Target, the IrrE N-terminal-like domain-containing protein from Bacillaceae: MHCLCEVLDPAKYALEKPVAILEDKEALLSLFGIPSDFWLNMFQFDNRLLTVCFESNDLDYLRIIVVYDYPYFCSDKEIKEAIIFHELGHILHPVLEKEINHQAEISCDQNAVIHGHENGVKKVLAMLSRTARTINSPLLLEAAELRTKALNTEAC

Starting design, a 64-residue minibinder: SKEEKAEELREEFEELVENVDDDEFSEVFNEYVDALKEINGIIISSDAKYILKVFVKYYYKERQ

This is the structural model for those sequences.
């Protein structure tokens, strides 16, 4: 079941309403009928990359972000804030998701960058590249490389 | 209800995923994730989606 871990202050994150962060291993895995403790440790990947965003219908929250392991999610504040601002970017720029997924992801990374979290984004992309090699996902590796390239282009 | 539709969708996904080949698996997975968004507003992050696709495939097709 879920546990409310944090409420993102709308003033701090430039939001119209608060965003809740929940920890709920069952919500993430039960979507696919998989026991939560069966598979996650097998590949030794960074579970801070496991996030799901829910629309909130009745809770006075703009969105609900569900994380798999909240203490670990908080273990590096630069990574945490980069992930949060990236996910909030999907809320602010949803129209990009329909046609070009890479552009949507790049725009969401830029949302974290403009809020001062570029170093966190670099750390997340390094985590993503390492995870892609660990789980043998060429698609994830390509996504990480395109986002990293875009980040470096904007710096120049 | 949305809950009943989500349950039916998940059961349908579970049956399909066991019976499709590797090329079809990715399509079945993506369609299921898109349907979750339409029914319940559930948005799995792109990074999580790539990772979950690998683990879900392992669970249903490779662990035996």

All structures here, and all judgments of whether binding rises, falls or holds, are computed rather than measured.

## Mutant 1: I51L and R63K

Q: What do I51L, in the binder's third helix, and R63K, in its tail, do to the starting design?

A: They are predicted to weaken binding greatly. Binder I51 nestles among target F45, L49, L50 and T131, whereas leucine packs against target L140 instead, and binder S45 loses its hydrogen bonds to target T51. Either residue at 63 only grazes target F38. Leucine's different branching may fit poorly, though neither swap is tested alone. The start remains the running best.

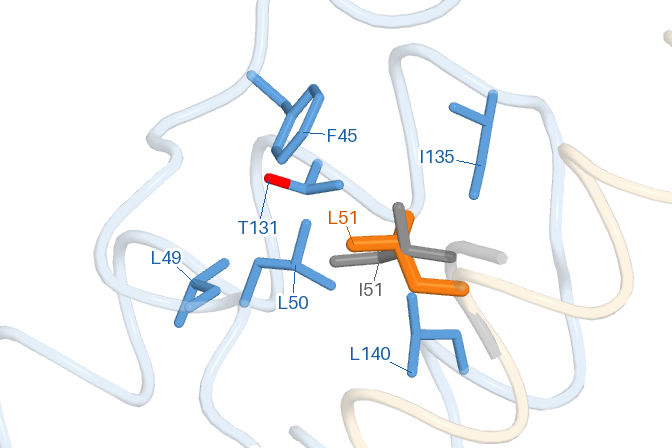
I51L, with the old side chain gray, the new one orange, and target residues including F45, L49, L50 and T131 blue. Throughout, dashed lines are the polar contacts of just the one model drawn; the text counts only contacts that most of the models share.

## Mutant 2: I51F

Q: What about an aromatic ring at the same position, I51F?

A: This mutant is expected to be a much weaker binder and is dropped. Phenylalanine gives up all four of isoleucine's partners and merely brushes target L140, while binder S45 again lets go of target T51. Both replacements are hydrophobic, so this pocket seems to need a particular shape as well.

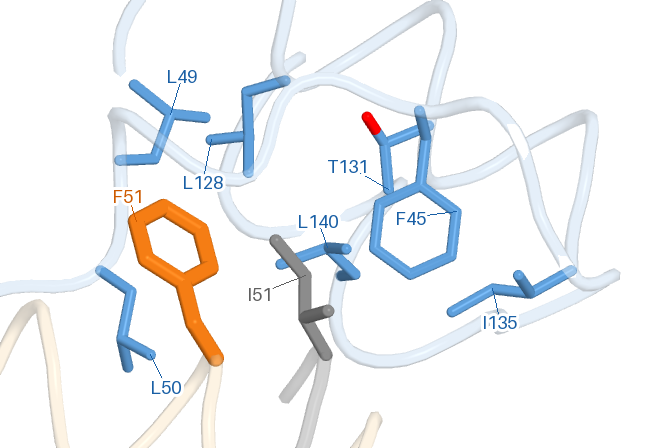
I51F beside target F45, L49, L50, T131 and L140.

## Mutant 3: Y58F

Q: How does Y58F, farther along the third helix, fare?

A: It is predicted to be harmless, with no clear gain. The ring still lies against target F38 and M42 and now also reaches target F43. In this nonpolar patch the ring probably does the work, leaving the hydroxyl dispensable. The running best keeps tyrosine.

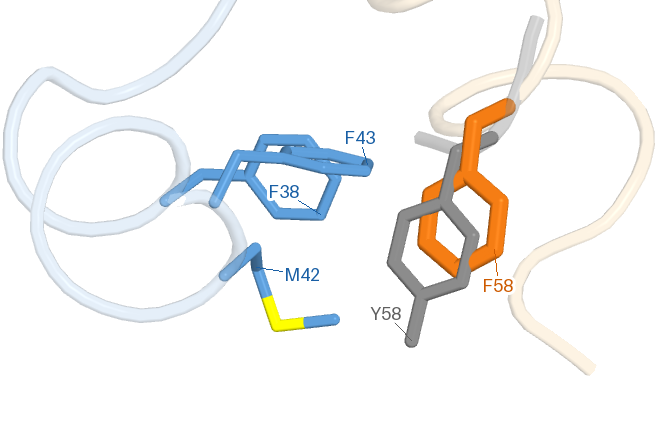
Y58F with target F38, M42 and F43.

## Mutant 4: L36Y

Q: What happens with L36Y in the binder's second helix?

A: The swap is expected to reduce affinity sharply and is not kept. Tyrosine packs against target L31 as leucine does, but binder I44 leaves target F32 and binder S45 loses its bonds to target T51. The larger ring may disturb the seating of the binder's nearby strand.

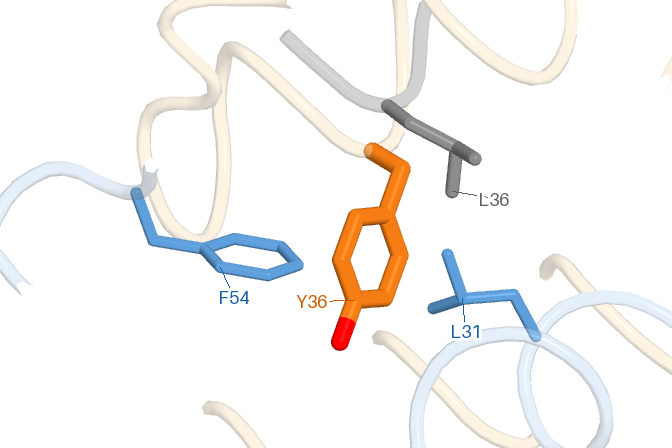
L36Y near target L31 and F54.

## Mutant 5: F29L and L52I

Q: How does the binder take F29L in its second helix together with L52I in its third?

A: The pair is predicted to be very harmful and is discarded. In the running best, binder F29 and L52 both press on target F32, and L52 also meets target L28 and W39. The mutant cannot be placed reliably on the target, so its contacts are unknown. Reshaping two side chains around the same target ring may be too disruptive.

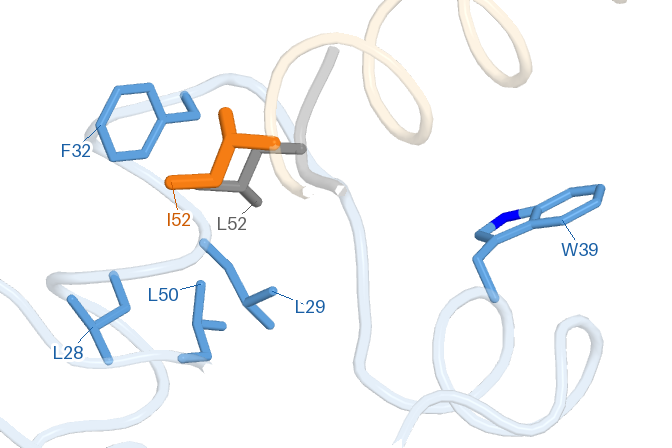
L52I with target L28, F32 and W39.

## Mutant 6: R10Q and I42F

Q: What comes of R10Q in the first helix and I42F in the binder's strand?

A: Together they are predicted to diminish binding. Glutamine hydrogen-bonds to the backbone of target S30, which arginine only skims. Phenylalanine retains isoleucine's partners, target L31 and F54, and adds V52. However, binder I44 loses target F32 and binder S45 loses its bonds to target T51, which may outweigh the gains. Neither swap is kept.

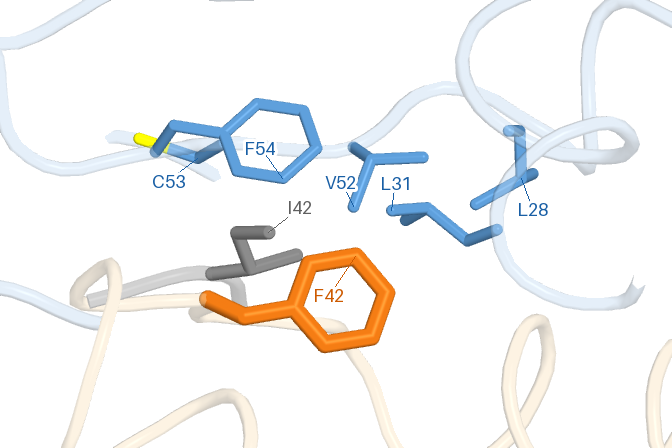
I42F with target L31, V52 and F54.

## Mutant 7: F13V and F29H

Q: What is the effect of F13V and F29H, in the first and second helices?

A: A far weaker binder is expected, so both phenylalanines stay. Each normally packs against target F32, and the mutant has no dependable modelled position on the target. Valine is smaller and histidine more polar, so the pair plausibly strips away the hydrophobic cover around that ring.

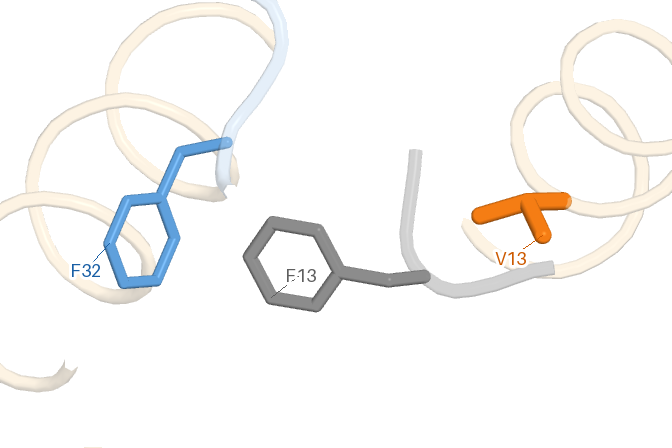
F13V near target F32, with the mutant laid onto the earlier design's pose.

## Mutant 8: L36M

Q: How does a flexible side chain, L36M, do in the second helix?

A: It is predicted to weaken binding severely. Methionine makes only glancing contact with target L31, where leucine packs properly. Binder S45 loses its bonds to target T51, and binder A48 parts from target L50. Since both a ring and an unbranched chain do poorly, leucine's compact shape may matter, and it stays.

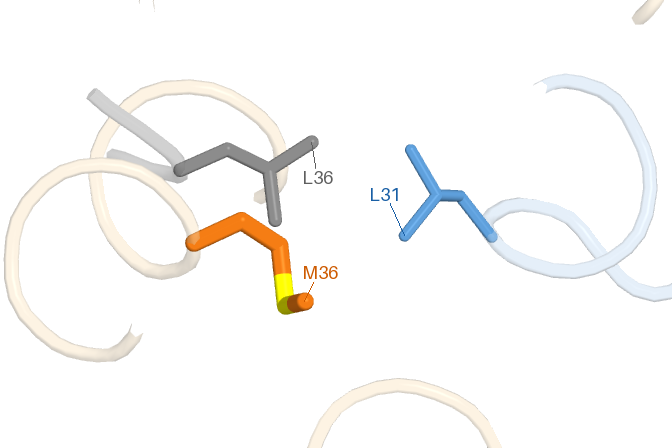
L36M beside target L31.

## Mutant 9: R10W and V33I

Q: What follows from R10W in the first helix with V33I in the second?

A: The combination is expected to reduce affinity greatly and is dropped. Tryptophan settles against target G33, I34 and P35, but the binder shifts. Isoleucine lacks valine's contact with target F32, binder F13 and F29 lose that ring too, and binder Y32 loses its bond to the backbone of target L31. The new patch seems a poor trade for the old cluster.

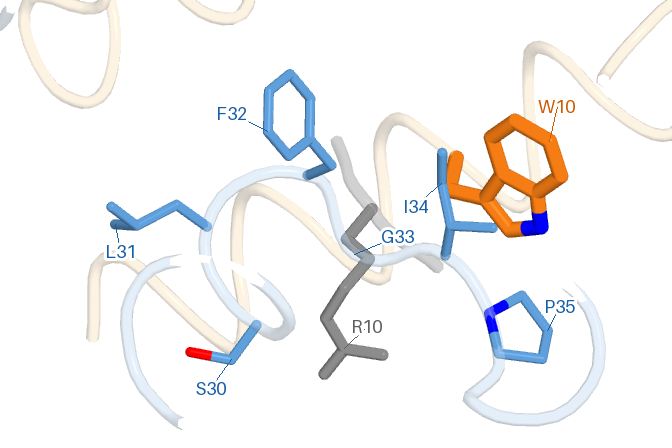
R10W with target G33, I34 and P35.

## Mutant 10: L36I and Y50F

Q: What do two conservative swaps, L36I and Y50F, do?

A: They are predicted to be highly harmful, and neither is adopted. Isoleucine hardly reaches target L31, leucine's packing partner. Phenylalanine, in the third helix, keeps target L139, L140 and A143 and adds I100. Elsewhere, binder I44 loses target F32 and binder L52 loses target W39. The earlier results at binder position 36 make L36I a suspect, without proving it responsible.

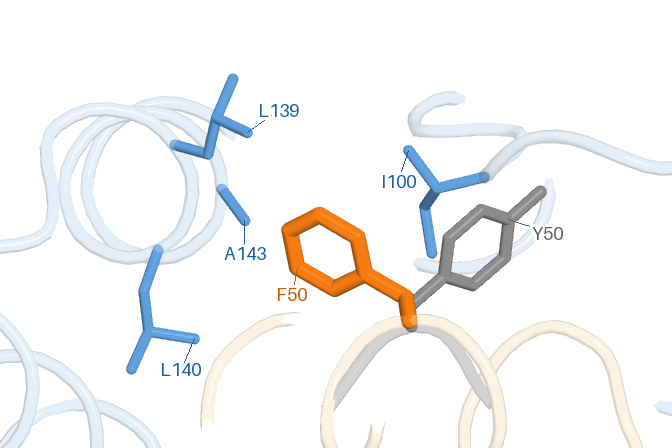
Y50F with target I100, L139, L140 and A143, the old binder laid onto the new pose.

## Mutant 11: R63N

Q: What does R63N do on its own in the binder's tail?

A: It is predicted to diminish binding greatly, so arginine stays. Arginine only brushes target F38, and asparagine has no lasting target contact. The backbone bond from binder S45 to target T51 also disappears. These modest changes do not readily explain so large an effect.

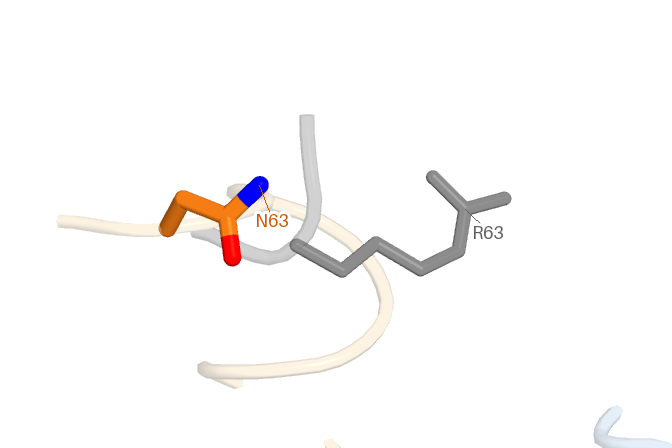
R63N, with the old binder laid onto the new pose and no target residue near enough to draw.

## Mutant 12: R10E and S45R

Q: How do R10E and S45R, the latter in the loop after the strand, fare together?

A: This mutant is expected to be a much weaker binder and is set aside. Binder R10 only skirts target S30, L31 and G33, but binder S45 holds target T51 through backbone and side-chain hydrogen bonds. No trustworthy complex emerges for the mutant. Arginine may be too bulky for serine's place, although the charge reversal at binder position 10 could contribute.

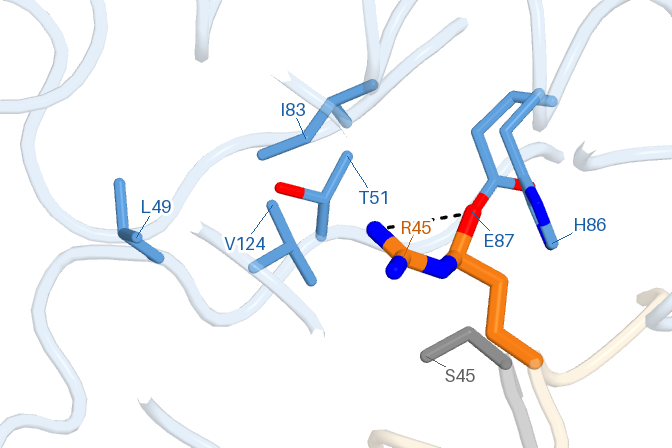
S45R among target L49, T51, H86 and E87.

## Mutant 13: A48S

Q: What is the result of adding a hydroxyl early in the third helix, with A48S?

A: The swap is predicted to weaken binding and is not kept. Alanine rests on target L50, while serine meets target V52 and bonds to the backbone of target C53. The binder moves, losing the backbone bond from its G41 to target E55 and bringing its D47 near the like-charged target E87. Satisfying the hydroxyl may favor a poorer overall fit.

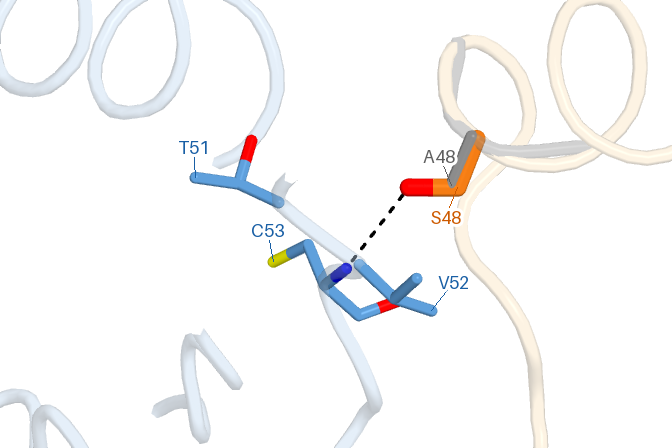
A48S with target T51, V52 and C53, the old binder laid onto the new pose.

## Mutant 14: F29L and I44F

Q: What happens when F29L is paired with I44F in the strand?

A: The pair is expected to reduce affinity steeply and is discarded. Both positions still touch target F32, and the new phenylalanine adds target V52. Yet binder S45 loses its bonds to target T51, and binder A48 leaves target L50. A bulkier strand residue may pry these apart, but F29L could share the blame.

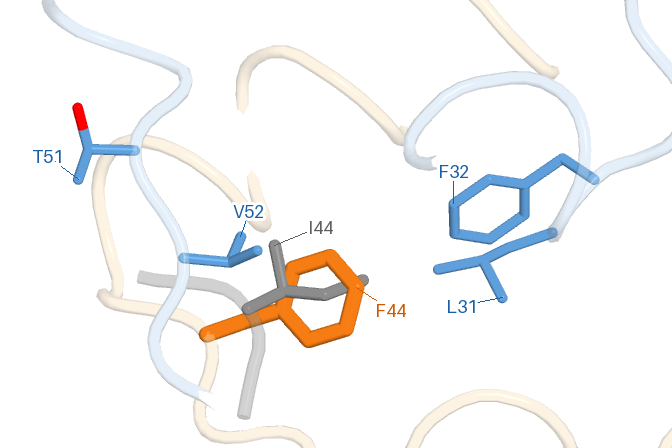
I44F with target L31, F32, T51 and V52.

## Mutant 15: I42Y and Y50F

Q: How does Y50F do alongside I42Y in the strand?

A: The two are predicted to be harmful, leaving the running best unchanged. Tyrosine 42 keeps target F54 but loses L31, and phenylalanine 50 holds target L140 and gains I100 while losing L139 and A143. The backbone bonds from binder G41 and I43 to target E55 and C53 vanish. Both mutants with a ring at 42 lose strand-region hydrogen bonds, hinting at crowding, though each carries another swap.

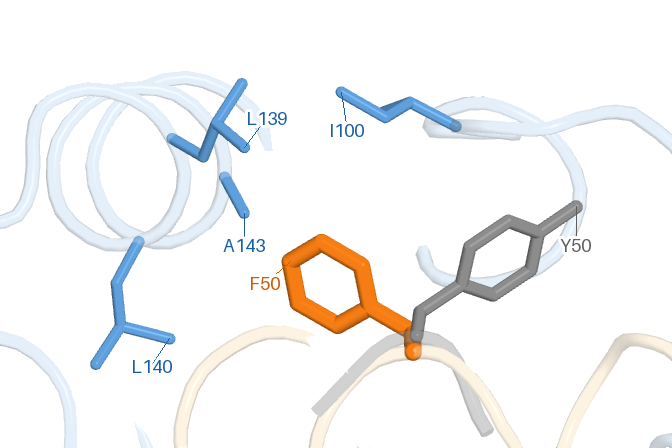
Y50F beside target I100, L139, L140 and A143, with the old binder laid onto the new pose.

## Mutant 16: S45L

Q: What does S45L do by itself?

A: It is predicted to weaken binding drastically, so serine stays. Leucine cannot supply serine's side-chain hydrogen bond to target T51, and the binder finds no convincing position. As arginine here also accompanies an uncertain complex, the site appears to need a small hydrogen-bonding residue.

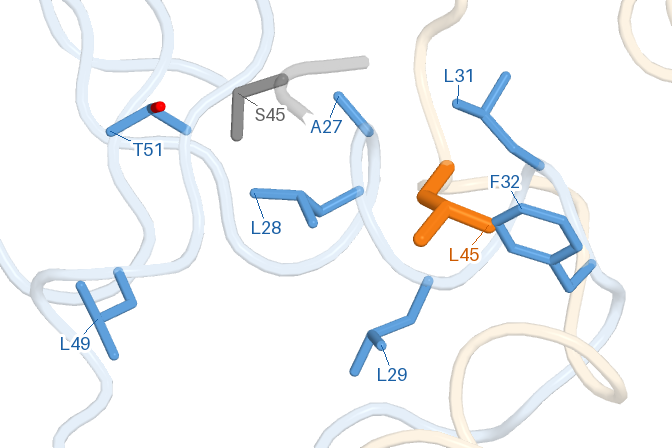
S45L near target L49 and T51, with the mutant laid onto the earlier design's pose.

## Mutant 17: F55I

Q: What comes of F55I in the middle of the third helix?

A: It is predicted to boost binding and becomes the running best. Isoleucine keeps phenylalanine's contacts with target W39, F43 and F45 but gives up I135. Binder L52 also loses target W39, and binder S46 its bond to target E105. These losses do not explain the gain; perhaps a smaller side chain sits more comfortably among the target's rings.

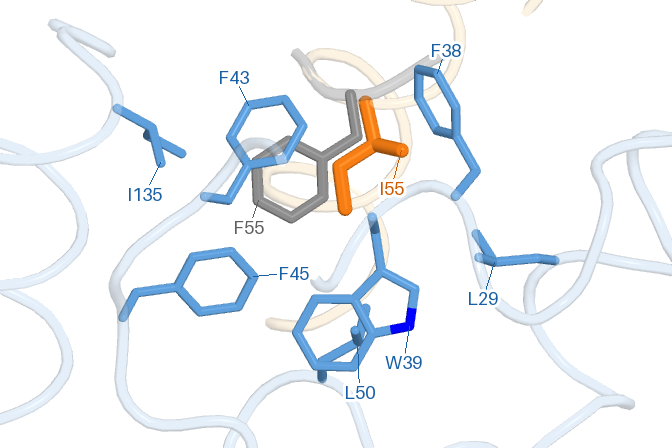
F55I with target W39, F43, F45 and I135.

## Mutant 18: Y60I

Q: With F55I in place, what does Y60I do late in the same helix?

A: It is expected to make a far weaker binder and is dropped. Tyrosine bonds to the backbone of target F32 and leans on target I34, while isoleucine makes no steady contact. Binder R63 also loses target F38. This position probably needs tyrosine's reach, its hydroxyl or both.

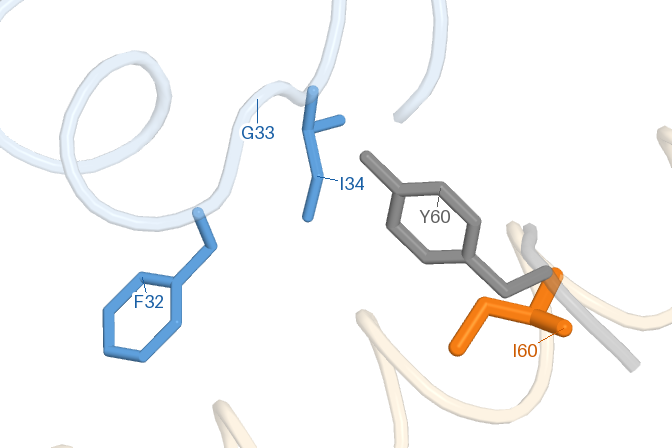
Y60I with target F32, G33 and I34.

## Mutant 19: N40G and I43D

Q: What do N40G, at the end of the second helix, and I43D, in the strand, do to the F55I design?

A: They are expected to enhance affinity, and both join the running best. Neither residue at 40 steadily touches the target. In the F55I design, binder I43 only grazes target C53 and E55, whereas aspartate restores the starting design's backbone bond to C53. Binder K2 gains a salt bridge to target E55 and binder I44 reaches target L28, though binder E31 loses its salt bridge to target K98. Glycine may ease the turn into the strand, but the two swaps cannot be credited separately.

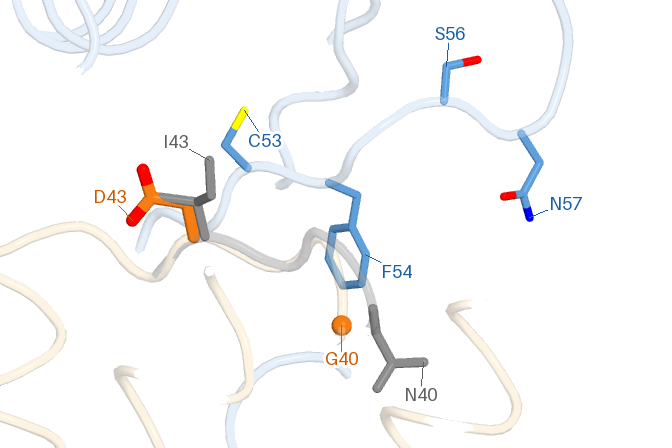
I43D and N40G near target C53, F54, S56 and N57.

## The resulting design

The overall best carries N40G, I43D and F55I and is predicted to bind much more strongly than the start: SKEEKAEELREEFEELVENVDDDEFSEVFNEYVDALKEIGGIDISSDAKYILKVIVKYYYKERQ

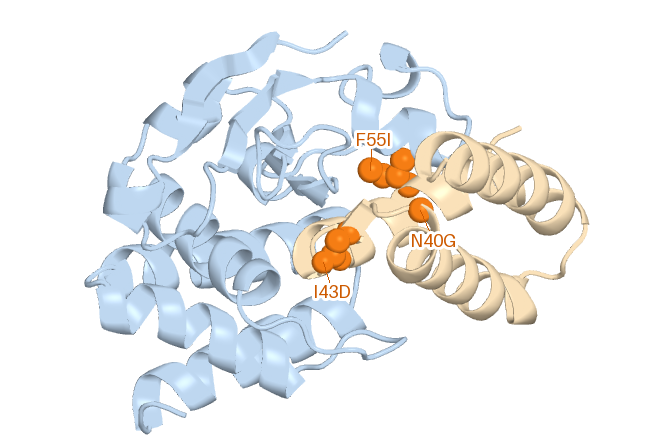
The final complex, with the target pale blue, the binder pale orange and the side chains that differ from the start as orange spheres.

## What this target wants

The predictions favor a hydrophobic cluster around target L31 and F32, supplied by binder F13, F29, Y32, V33, I42, I44, L52 and V56, with leucine retained at 36. They also favor backbone pairing of binder G41, D43 and S45 with target E55, C53 and T51, including a small hydrogen-bonding serine at 45.

Along the binder's third helix, they prefer alanine at 48 against target L50, isoleucine at 51 in the pocket by target F45 and T131, and isoleucine at 55 among the target's aromatic rings. Either tyrosine or phenylalanine suits 58, while tyrosine at 60 reaches the target backbone. Arginine at 63 is favored for unclear reasons.

The predictions argue against large side chains at binder position 45, reshaping 36 or 51 and, less certainly, rings at 42 or 44. Above all, they disfavor new contacts gained at the expense of the strand pairing or the cluster around target F32.